The starting design is a 64-residue minibinder that lays three helices against a putative ABC-type amino acid transport protein (periplasmic component) from the Rhizobium/Agrobacterium group. All structures here are computed, and every verdict on binding comes from prediction, not measurement.

Target: MKIAVPLLASLCLTAGAHAQQPIVFSTESYPPFSYQEPGGSYRGVGIDQVEIIMRDVGTPYTLEIMPWARAIAVAETQPMHCVFAAARTPEREPRFKWVVPLFIDRSILVRHAGSKVAAATLDEAKQYTTGTHRADYTEGLLKSFGFPKIDLSADVDTTLRKLLQDRIDMMPMSEGVYQKLKADGTPIEKVMLFSEQHLGIACNLDVPDELIVRMQAGLDRIIKDGVQNAILKRYGIDELQ

Starting design: MEVEFNENMTLEELAKVQAKLYKLRKKGKLEEQYQKFQEFMYEKVGDEVENEVEDLVFKYLKEE

Here is the predicted structure of the unmutated complex.
């Protein structure tokens, strides 16, 4: 009597059980980090890195630009959602799985050129109305520093329009964005340094660790090979370090 | 002094309220009511239609 162990059953389980749900990436419009060109395609420092990383990972994905508050909320609450260009703050650290760094950013406070706004310290800056966009990390920083006059908008472009209309006195802005806007003729001036942050991809906690590890390996490779620095230079952003 | 607003107002009416509150805020008045209005507007319309509302606000800020 020969008992045949069904060895065939153990060989059949691997092919059909691993169909991957697409990763849904989101971010905000914040040129030159992320933006939509007139022809409809997405470009920018963040977009270009995510596309290279995901080419290496080989998992299906989509990518959308939306208001920041929605982008970060869906990444925190929806399975297989990630938001990128997110500051990895202590408060955010346990709420997501992280792939870092996409870049290191210096945020400055800026004013409309010719205004009388002047501050050398955060205490001096508090007297002014400061605008930012909702759920951006700078909203949290302004609140934690005790700024009493905060104006909130959907995105950085609306915040900038308010600044140029003299509806707010200051706004935080990426120093790289400030330099580009000023070079393009936007009438803005630097007031003071505000913060420095490491930005990355923030994924929902249900994204498999295997995918996070593969995305991190892709990012580490483009850093090591100088591809990340070439992307930064293409968009006119100075290298950090 | 208070500026009235409620959920039954149209976006155009709310844009007029926002323009009035900006002018008072610039004079150092009604910051607390401005903050309450800001939260009300976000809950009412969200960020998706903000550009349309801001165009109306800009129009009313220019009127004398």
């Amino acid at each position: 009597m020969k008992i045949a162990v069904p060895l065939l059953a153990s060989l059949c389980l691997t092919a059909g059980a691993h169909a991957q749900q697409p990763i849904v990436f989101s971010t905000e419009s914040y040129p030159p980090f992320s933006y939509q060109e007139p022809g409809g395609s997405y470009r920018g420092v963040g977009i270009d890195q995510v596309e290279i990383i995901m080419r290496d990972v080989g998992t299906p994905y989509t990518l959308e630009i939306m208001p920041w508050a929605r982008a970060i909320a869906v990444a925190e609450t929806q399975p297989m959602h990630c938001v990128f260009a997110a500051a990895r703050t202590p408060e955010r650290e346990p709420r997501f799985k992280w792939v870092v760094p996409l870049f290191i950013d210096r945020s400055i406070l800026v004013r409309h050129a010719g205004s009388k706004v002047a501050a050398a310290t955060l205490d001096e800056a508090k007297q002014y109305t400061t605008g930012t966009h909702r759920a951006d990390y700078t909203e949290g920083l302004l609140k934690s520093f005790g700024f009493p006059k905060i104006d909130l908008s959907a995105d950085v472009d609306t915040t900038l329009r308010k600044l140029l209309q003299d509806r707010i006195d200051m706004m935080p802005m990426s120093e790289g964005v400030y330099q580009k806007l000023k070079a393009d003729g936007t009438p803005i001036e630097k007031v003071m340094l505000f913060s420095e942050q490491h930005l990355g991809i923030a994924c929902n906690l249900d994204v498999p660790d295997e995918l996070i590890v593969r995305m991190q390996a892709g990012l580490d490779r483009i850093i090591k090979d100088g591809v990340q620095n070439a992307i930064l230079k293409r968009y006119g952003i100075d290298e950090l370090q | 002094m208070e500026v009235e607003f409620n959920e039954n107002m149209t976006l155009e009416e709310l844009a007029k309220v926002q323009a009035k509150l900006y002018k008072l805020r610039k004079k150092g008045k009604l910051e607390e009511q401005y903050q309450k209005f800001q939260e009300f507007m976000y809950e009412k319309v969200g960020d998706e239609v903000e550009n349309e509302v801001e165009d109306l606000v800009f129009k009313y800020l220019k009127e004398e």

Helices 1 and 2 meet a target strand running from K149 to S153, where the binder's Y22, R25, Y34 and Q38 gather around the target's D151. Helix 3 presents a row of acidic side chains to the target's R70, R134, R161, K162 and R167. Each variant is compared with the baseline, the best design so far.

## Positions 42 and 57

What happens when Y42D and V57D put an aspartate into each of helices 2 and 3? The variant ranks far worse. Y42 rests against the target's R134, while V57 only grazes its R167; with both replaced, the model cannot place the binder reliably. Losing the ring may matter, as may charging a hydrophobic position, but the two effects cannot be separated.

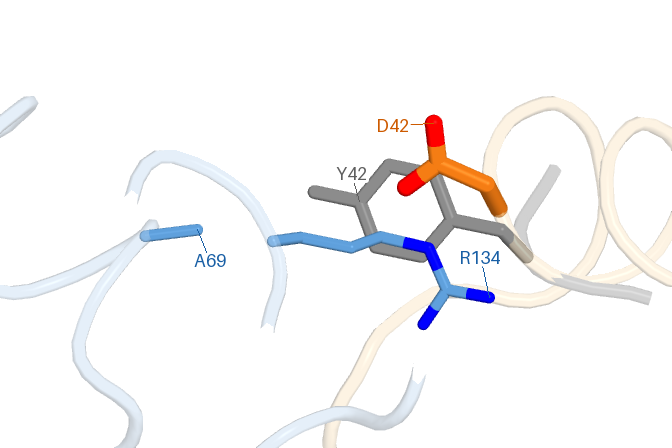
Y42D beside the target's A69 and R134, with the old side chain gray, the new one orange and target residues blue. Each close-up shows one of several predicted models, with close polar atoms joined by dashes; a bond that most other predictions lack is treated as absent in the text.

## Tryptophan at 38

How does Q38W, in helix 2, fare? It is less likely to bind, by the model. The glutamine lies against the target's D151 and L152 and hydrogen-bonds to the L152 backbone. Tryptophan yields no dependable pose, perhaps because its rigid rings cannot reach that backbone as a slender amide does.

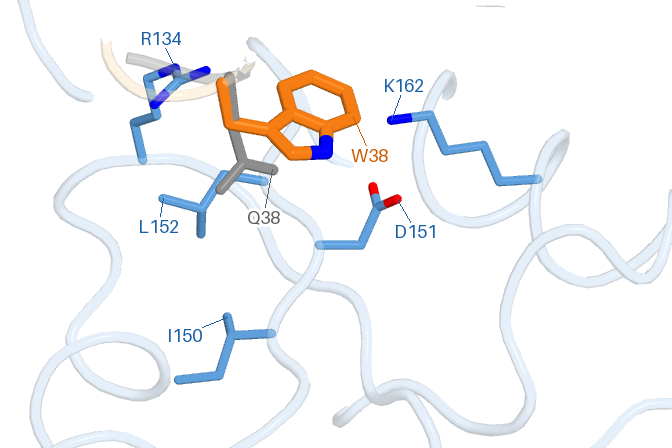
Q38W with the target's R134, I150, D151, L152 and K162.

## Threonine at 38

And a smaller side chain there, Q38T? The predicted loss is large, and the binder's placement is again uncertain. Threonine is polar, but probably too short for glutamine's bond to the target's L152, and its branching suits helices poorly. Reach and shape both seem to count here.

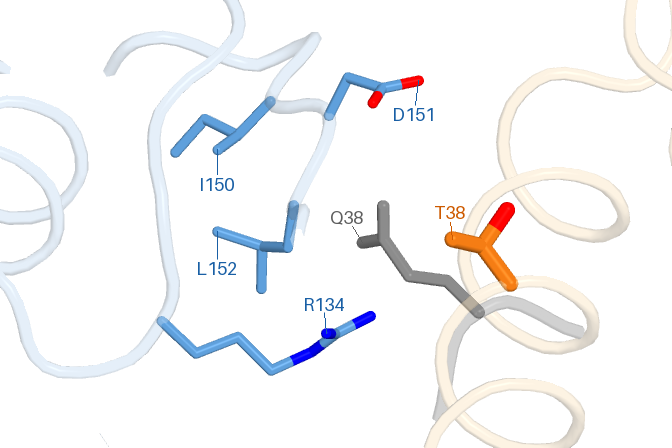
Q38T laid onto the baseline's pose, near the target's R134, I150, D151 and L152.

## Glutamate at 51

What does N51E do in helix 3? The ranking is essentially unchanged, so the baseline stays. Asparagine hydrogen-bonds to the target's T158 and R161, whereas glutamate merely brushes R161, forming no salt bridge despite its charge. The binder's E54 also loses its bridge to the target's K162. The asparagine's bonds therefore look dispensable.

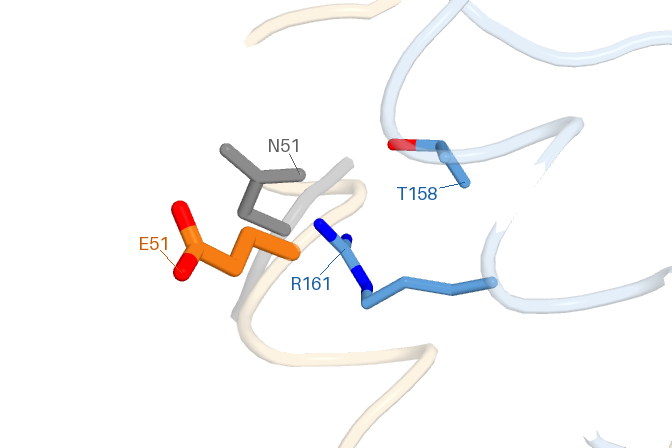
N51E beside the target's T158 and R161.

## Positions 35 and 61

Suppose Q35Y in helix 2 comes with L61E in helix 3: which way does the prediction move? Hardly at all, and neither is kept. Position 35 trades a hydrogen bond to the backbone of the target's I150 for glancing contacts, while position 61 trades packing against the target's R167 for a salt bridge. A loss and a gain may cancel, or both may be minor.

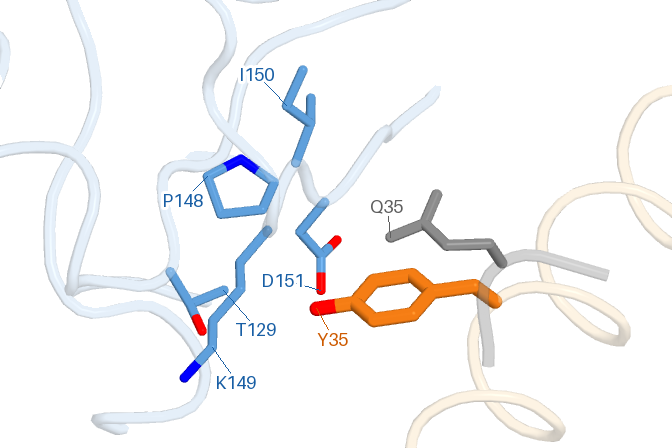
Q35Y among the target's T129, P148, K149, I150 and D151.

## Positions 25 and 57

What about R25K in helix 1, together with V57D? By the model, this variant is far less likely to bind. R25 touches the target's T129, bonds to the I150 backbone and forms a salt bridge with D151; the variant has no trustworthy pose to compare. Lysine keeps the charge without arginine's broad hydrogen-bonding head. However, V57D has now appeared in two large losses, so lysine cannot be singled out.

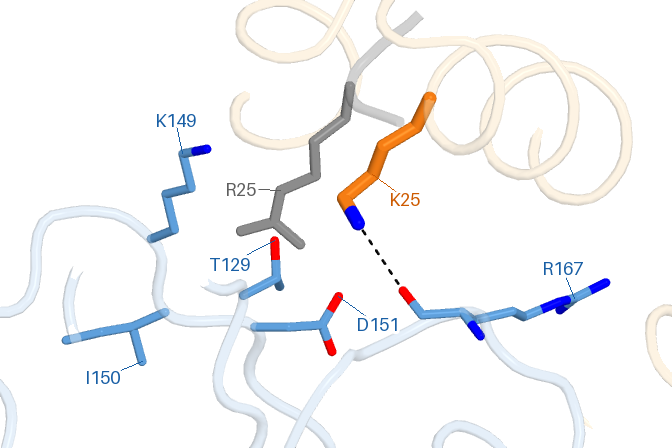
R25K with the target's T129, K149, I150, D151 and R167.

## Positions 31 and 51

Where do E31S in helix 2 and N51D in helix 3 leave the design? It ranks worse. In the baseline, E31 lies along the target's K149 and N51 bonds to its T158 and R161, but the variant's contacts are too uncertain to read. Serine offers less reach, and neither new residue favors a helix, so either substitution could contribute.

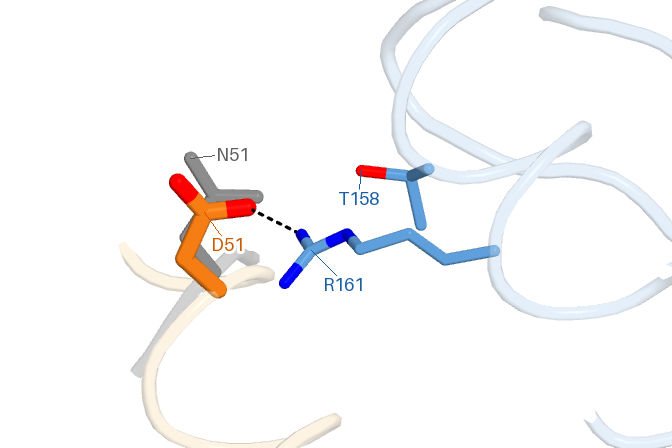
N51D near the target's T158 and R161.

## Histidine at 25

What does R25H do on its own? It brings a predicted loss. Histidine only skims the target's T129, giving up arginine's salt bridge to D151 and its bond to the I150 backbone. The binder's F58 gains packing elsewhere, without making up the difference. Histidine is short and mostly neutral, which suggests that this position benefits from a long, positive side chain.

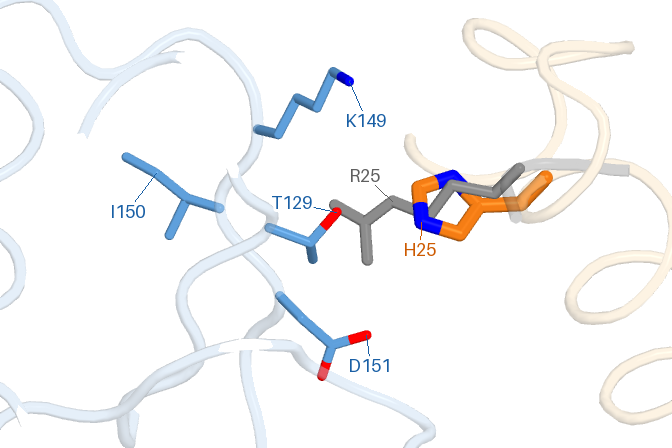
R25H beside the target's T129, K149, I150 and D151.

## Positions 55 and 57

How does helix 3 take the bulkier pair D55Y and V57L? The variant ranks far worse, leaving the starting design as the baseline. Tyrosine cannot reproduce the salt bridge from D55 to the target's R161. V57 has little contact with the target, so leucine might instead disturb the binder's own packing. With no reliable pose, both explanations remain conjecture.

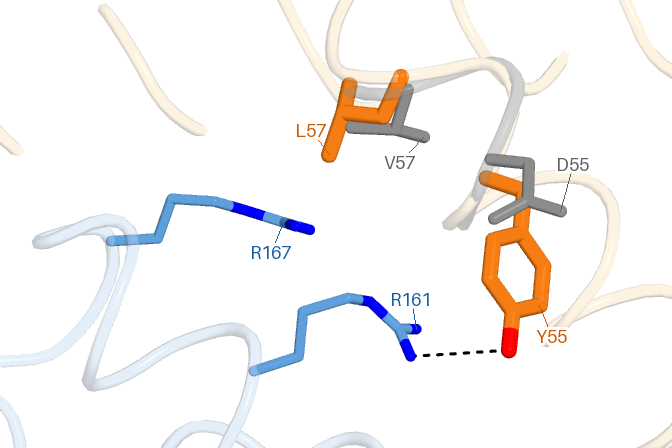
D55Y and V57L with the target's R161 and R167.

## Aspartate at 39

Does E39D, which shortens an acid in helix 2 by one carbon, make a difference? It gives a predicted gain and enters the baseline. The residue itself just swaps a faint contact with the target's L152 for one with R134. Elsewhere, the binder's Q38 backbone bonds to the target's R134, Y42 meets its A69, and D47 pairs with its R70, while Y22 lets go of its D151 and K162. The interface appears to resettle, though the contacts at 39 do not explain why.

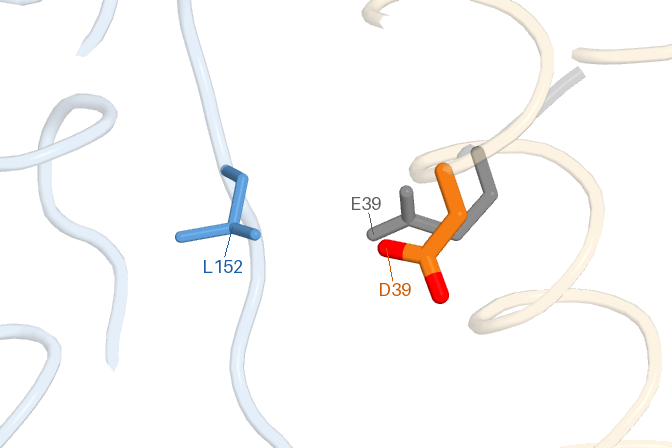
E39D near the target's L152.

## Phenylalanine at 51

What follows when N51F replaces an amide with an aromatic ring? The design is more likely to bind, by the model, and F51 is carried forward with D39. In the baseline, asparagine hydrogen-bonds to the target's D155 and T158; phenylalanine instead nestles against P67, A154 and D155. Proline and alanine offer a nonpolar patch, and covering it is plausibly worth more than those bonds.

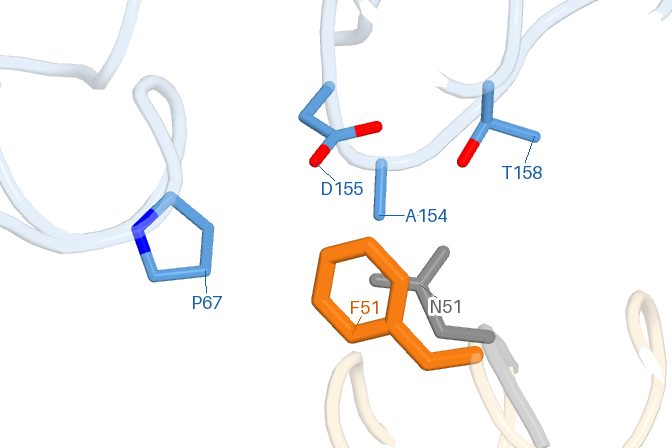
N51F among the target's P67, A154, D155 and T158.

## Glutamate at 35

Q35E keeps the shape and adds a charge, so what should we expect? The result is a large predicted loss. Glutamine hydrogen-bonds to the backbone of the target's I150, but glutamate only grazes P148, and the binder's E31 and Q38 lose strand contacts too. The missing bond is unlikely to be the whole story, since the Q35Y variant loses it without a net cost. More probably, negative charge is unwelcome near backbone carbonyls and the target's D151.

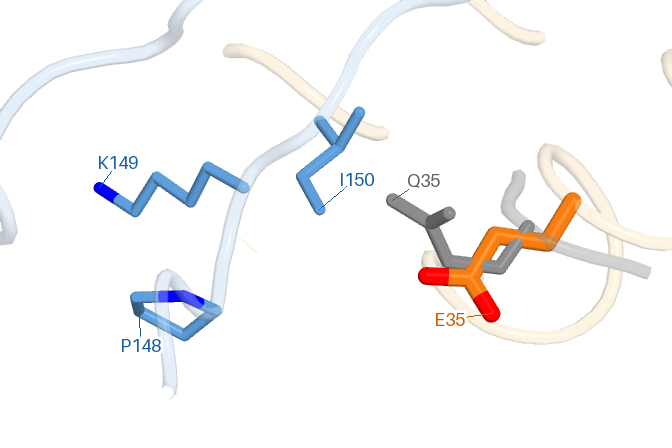
Q35E beside the target's P148, K149 and I150.

## Positions 22 and 35

Does the answer change if Y22F, in helix 1, accompanies Q35E? No, this variant also ranks far worse than the baseline. Phenylalanine leans on the target's R167 just as tyrosine does, while E35 again gives up the bond to its I150, and neighboring binder residues lose strand contacts. Q35E, damaging by itself, is the likelier cause.

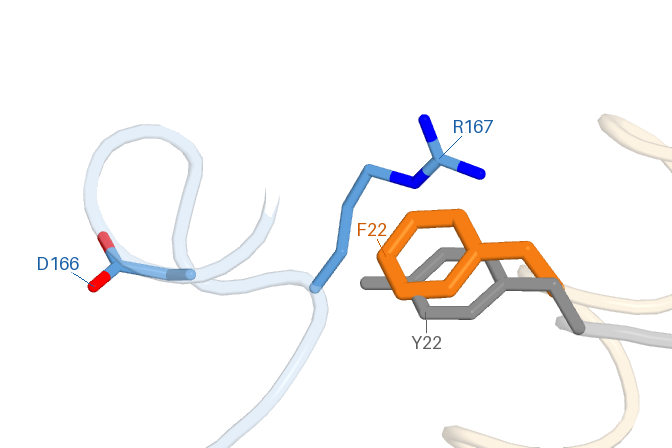
Y22F next to the target's D166 and R167.

## Positions 31 and 38

How do E31D and Q38Y fare together in helix 2? They make binding far less likely, by the model. The shorter D31 scarcely reaches the target's K149. Y38 keeps glutamine's packing and bonds to the target's D151 and K162, but forfeits the bonds to the I150 and L152 backbone; the binder's Q35 loses its backbone partner as well. A looser hold on the strand would fit the other losses at 38, although E31D may share responsibility.

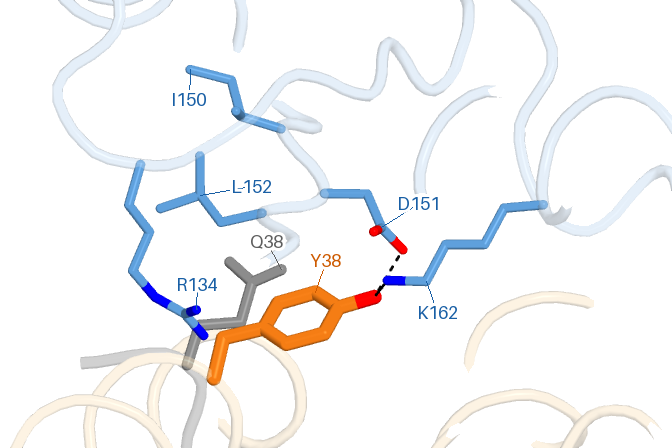
Q38Y with the target's R134, I150, D151, L152 and K162.

## Positions 18 and 29

What comes of Q18Y in helix 1 with K29I in the following loop? The variant ranks better, and both substitutions are kept. Where Q18 just brushes the target's R167, Y18 hydrogen-bonds to its K162. Position 29 has no lasting target contact before or after. The binder's R25, Q35 and Q38 release the target's I150 backbone, with Q35 now bonding to the P148 backbone and Q38 to D151. The tyrosine offers the more visible explanation, but an effect of isoleucine on the loop remains possible.

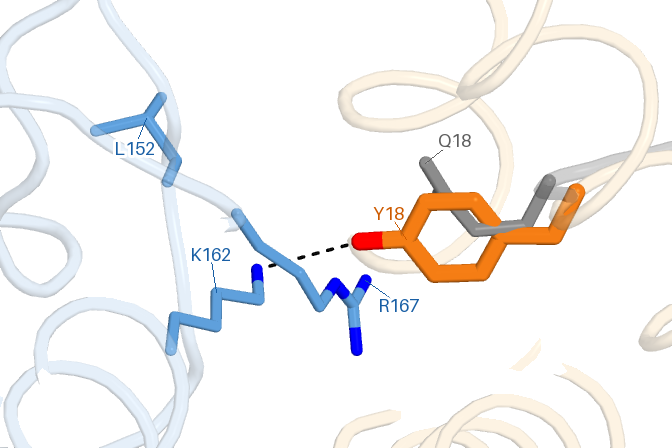
Q18Y near the target's L152, K162 and R167.

## What this target wants

The best design carries Q18Y, K29I, E39D and N51F. It ranks far better than the start, and its interface is predicted with confidence.

Final design: MEVEFNENMTLEELAKVYAKLYKLRKKGILEEQYQKFQDFMYEKVGDEVEFEVEDLVFKYLKEE

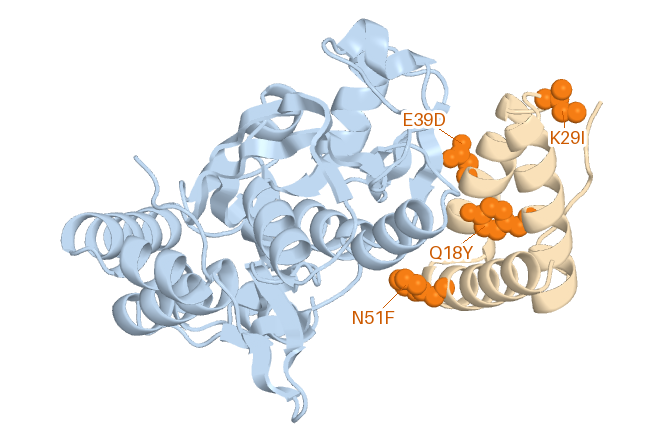
The final complex, with the target pale blue, the binder pale orange and side chains that differ from the start as orange spheres.

Along the target's strand, the predictions favor long polar side chains: arginine at 25 and tyrosine at 34 for D151, glutamine at 38 for the L152 backbone, and an uncharged residue at 35. Opposite the target's basic residues, the favored design retains acids at 47, 50, 54 and 55, with Y22, Y42, F58 and L61 packing against arginines. The predictions also favor phenylalanine at 51 over the target's P67 and A154, aspartate at 39, and tyrosine at 18 together with isoleucine at 29.

They disfavor glutamate at 35, histidine at 25, and bulky or short replacements at 38. Substitutions at 31, 42, 55 and 57 also call for caution, though their predicted losses all come from paired changes.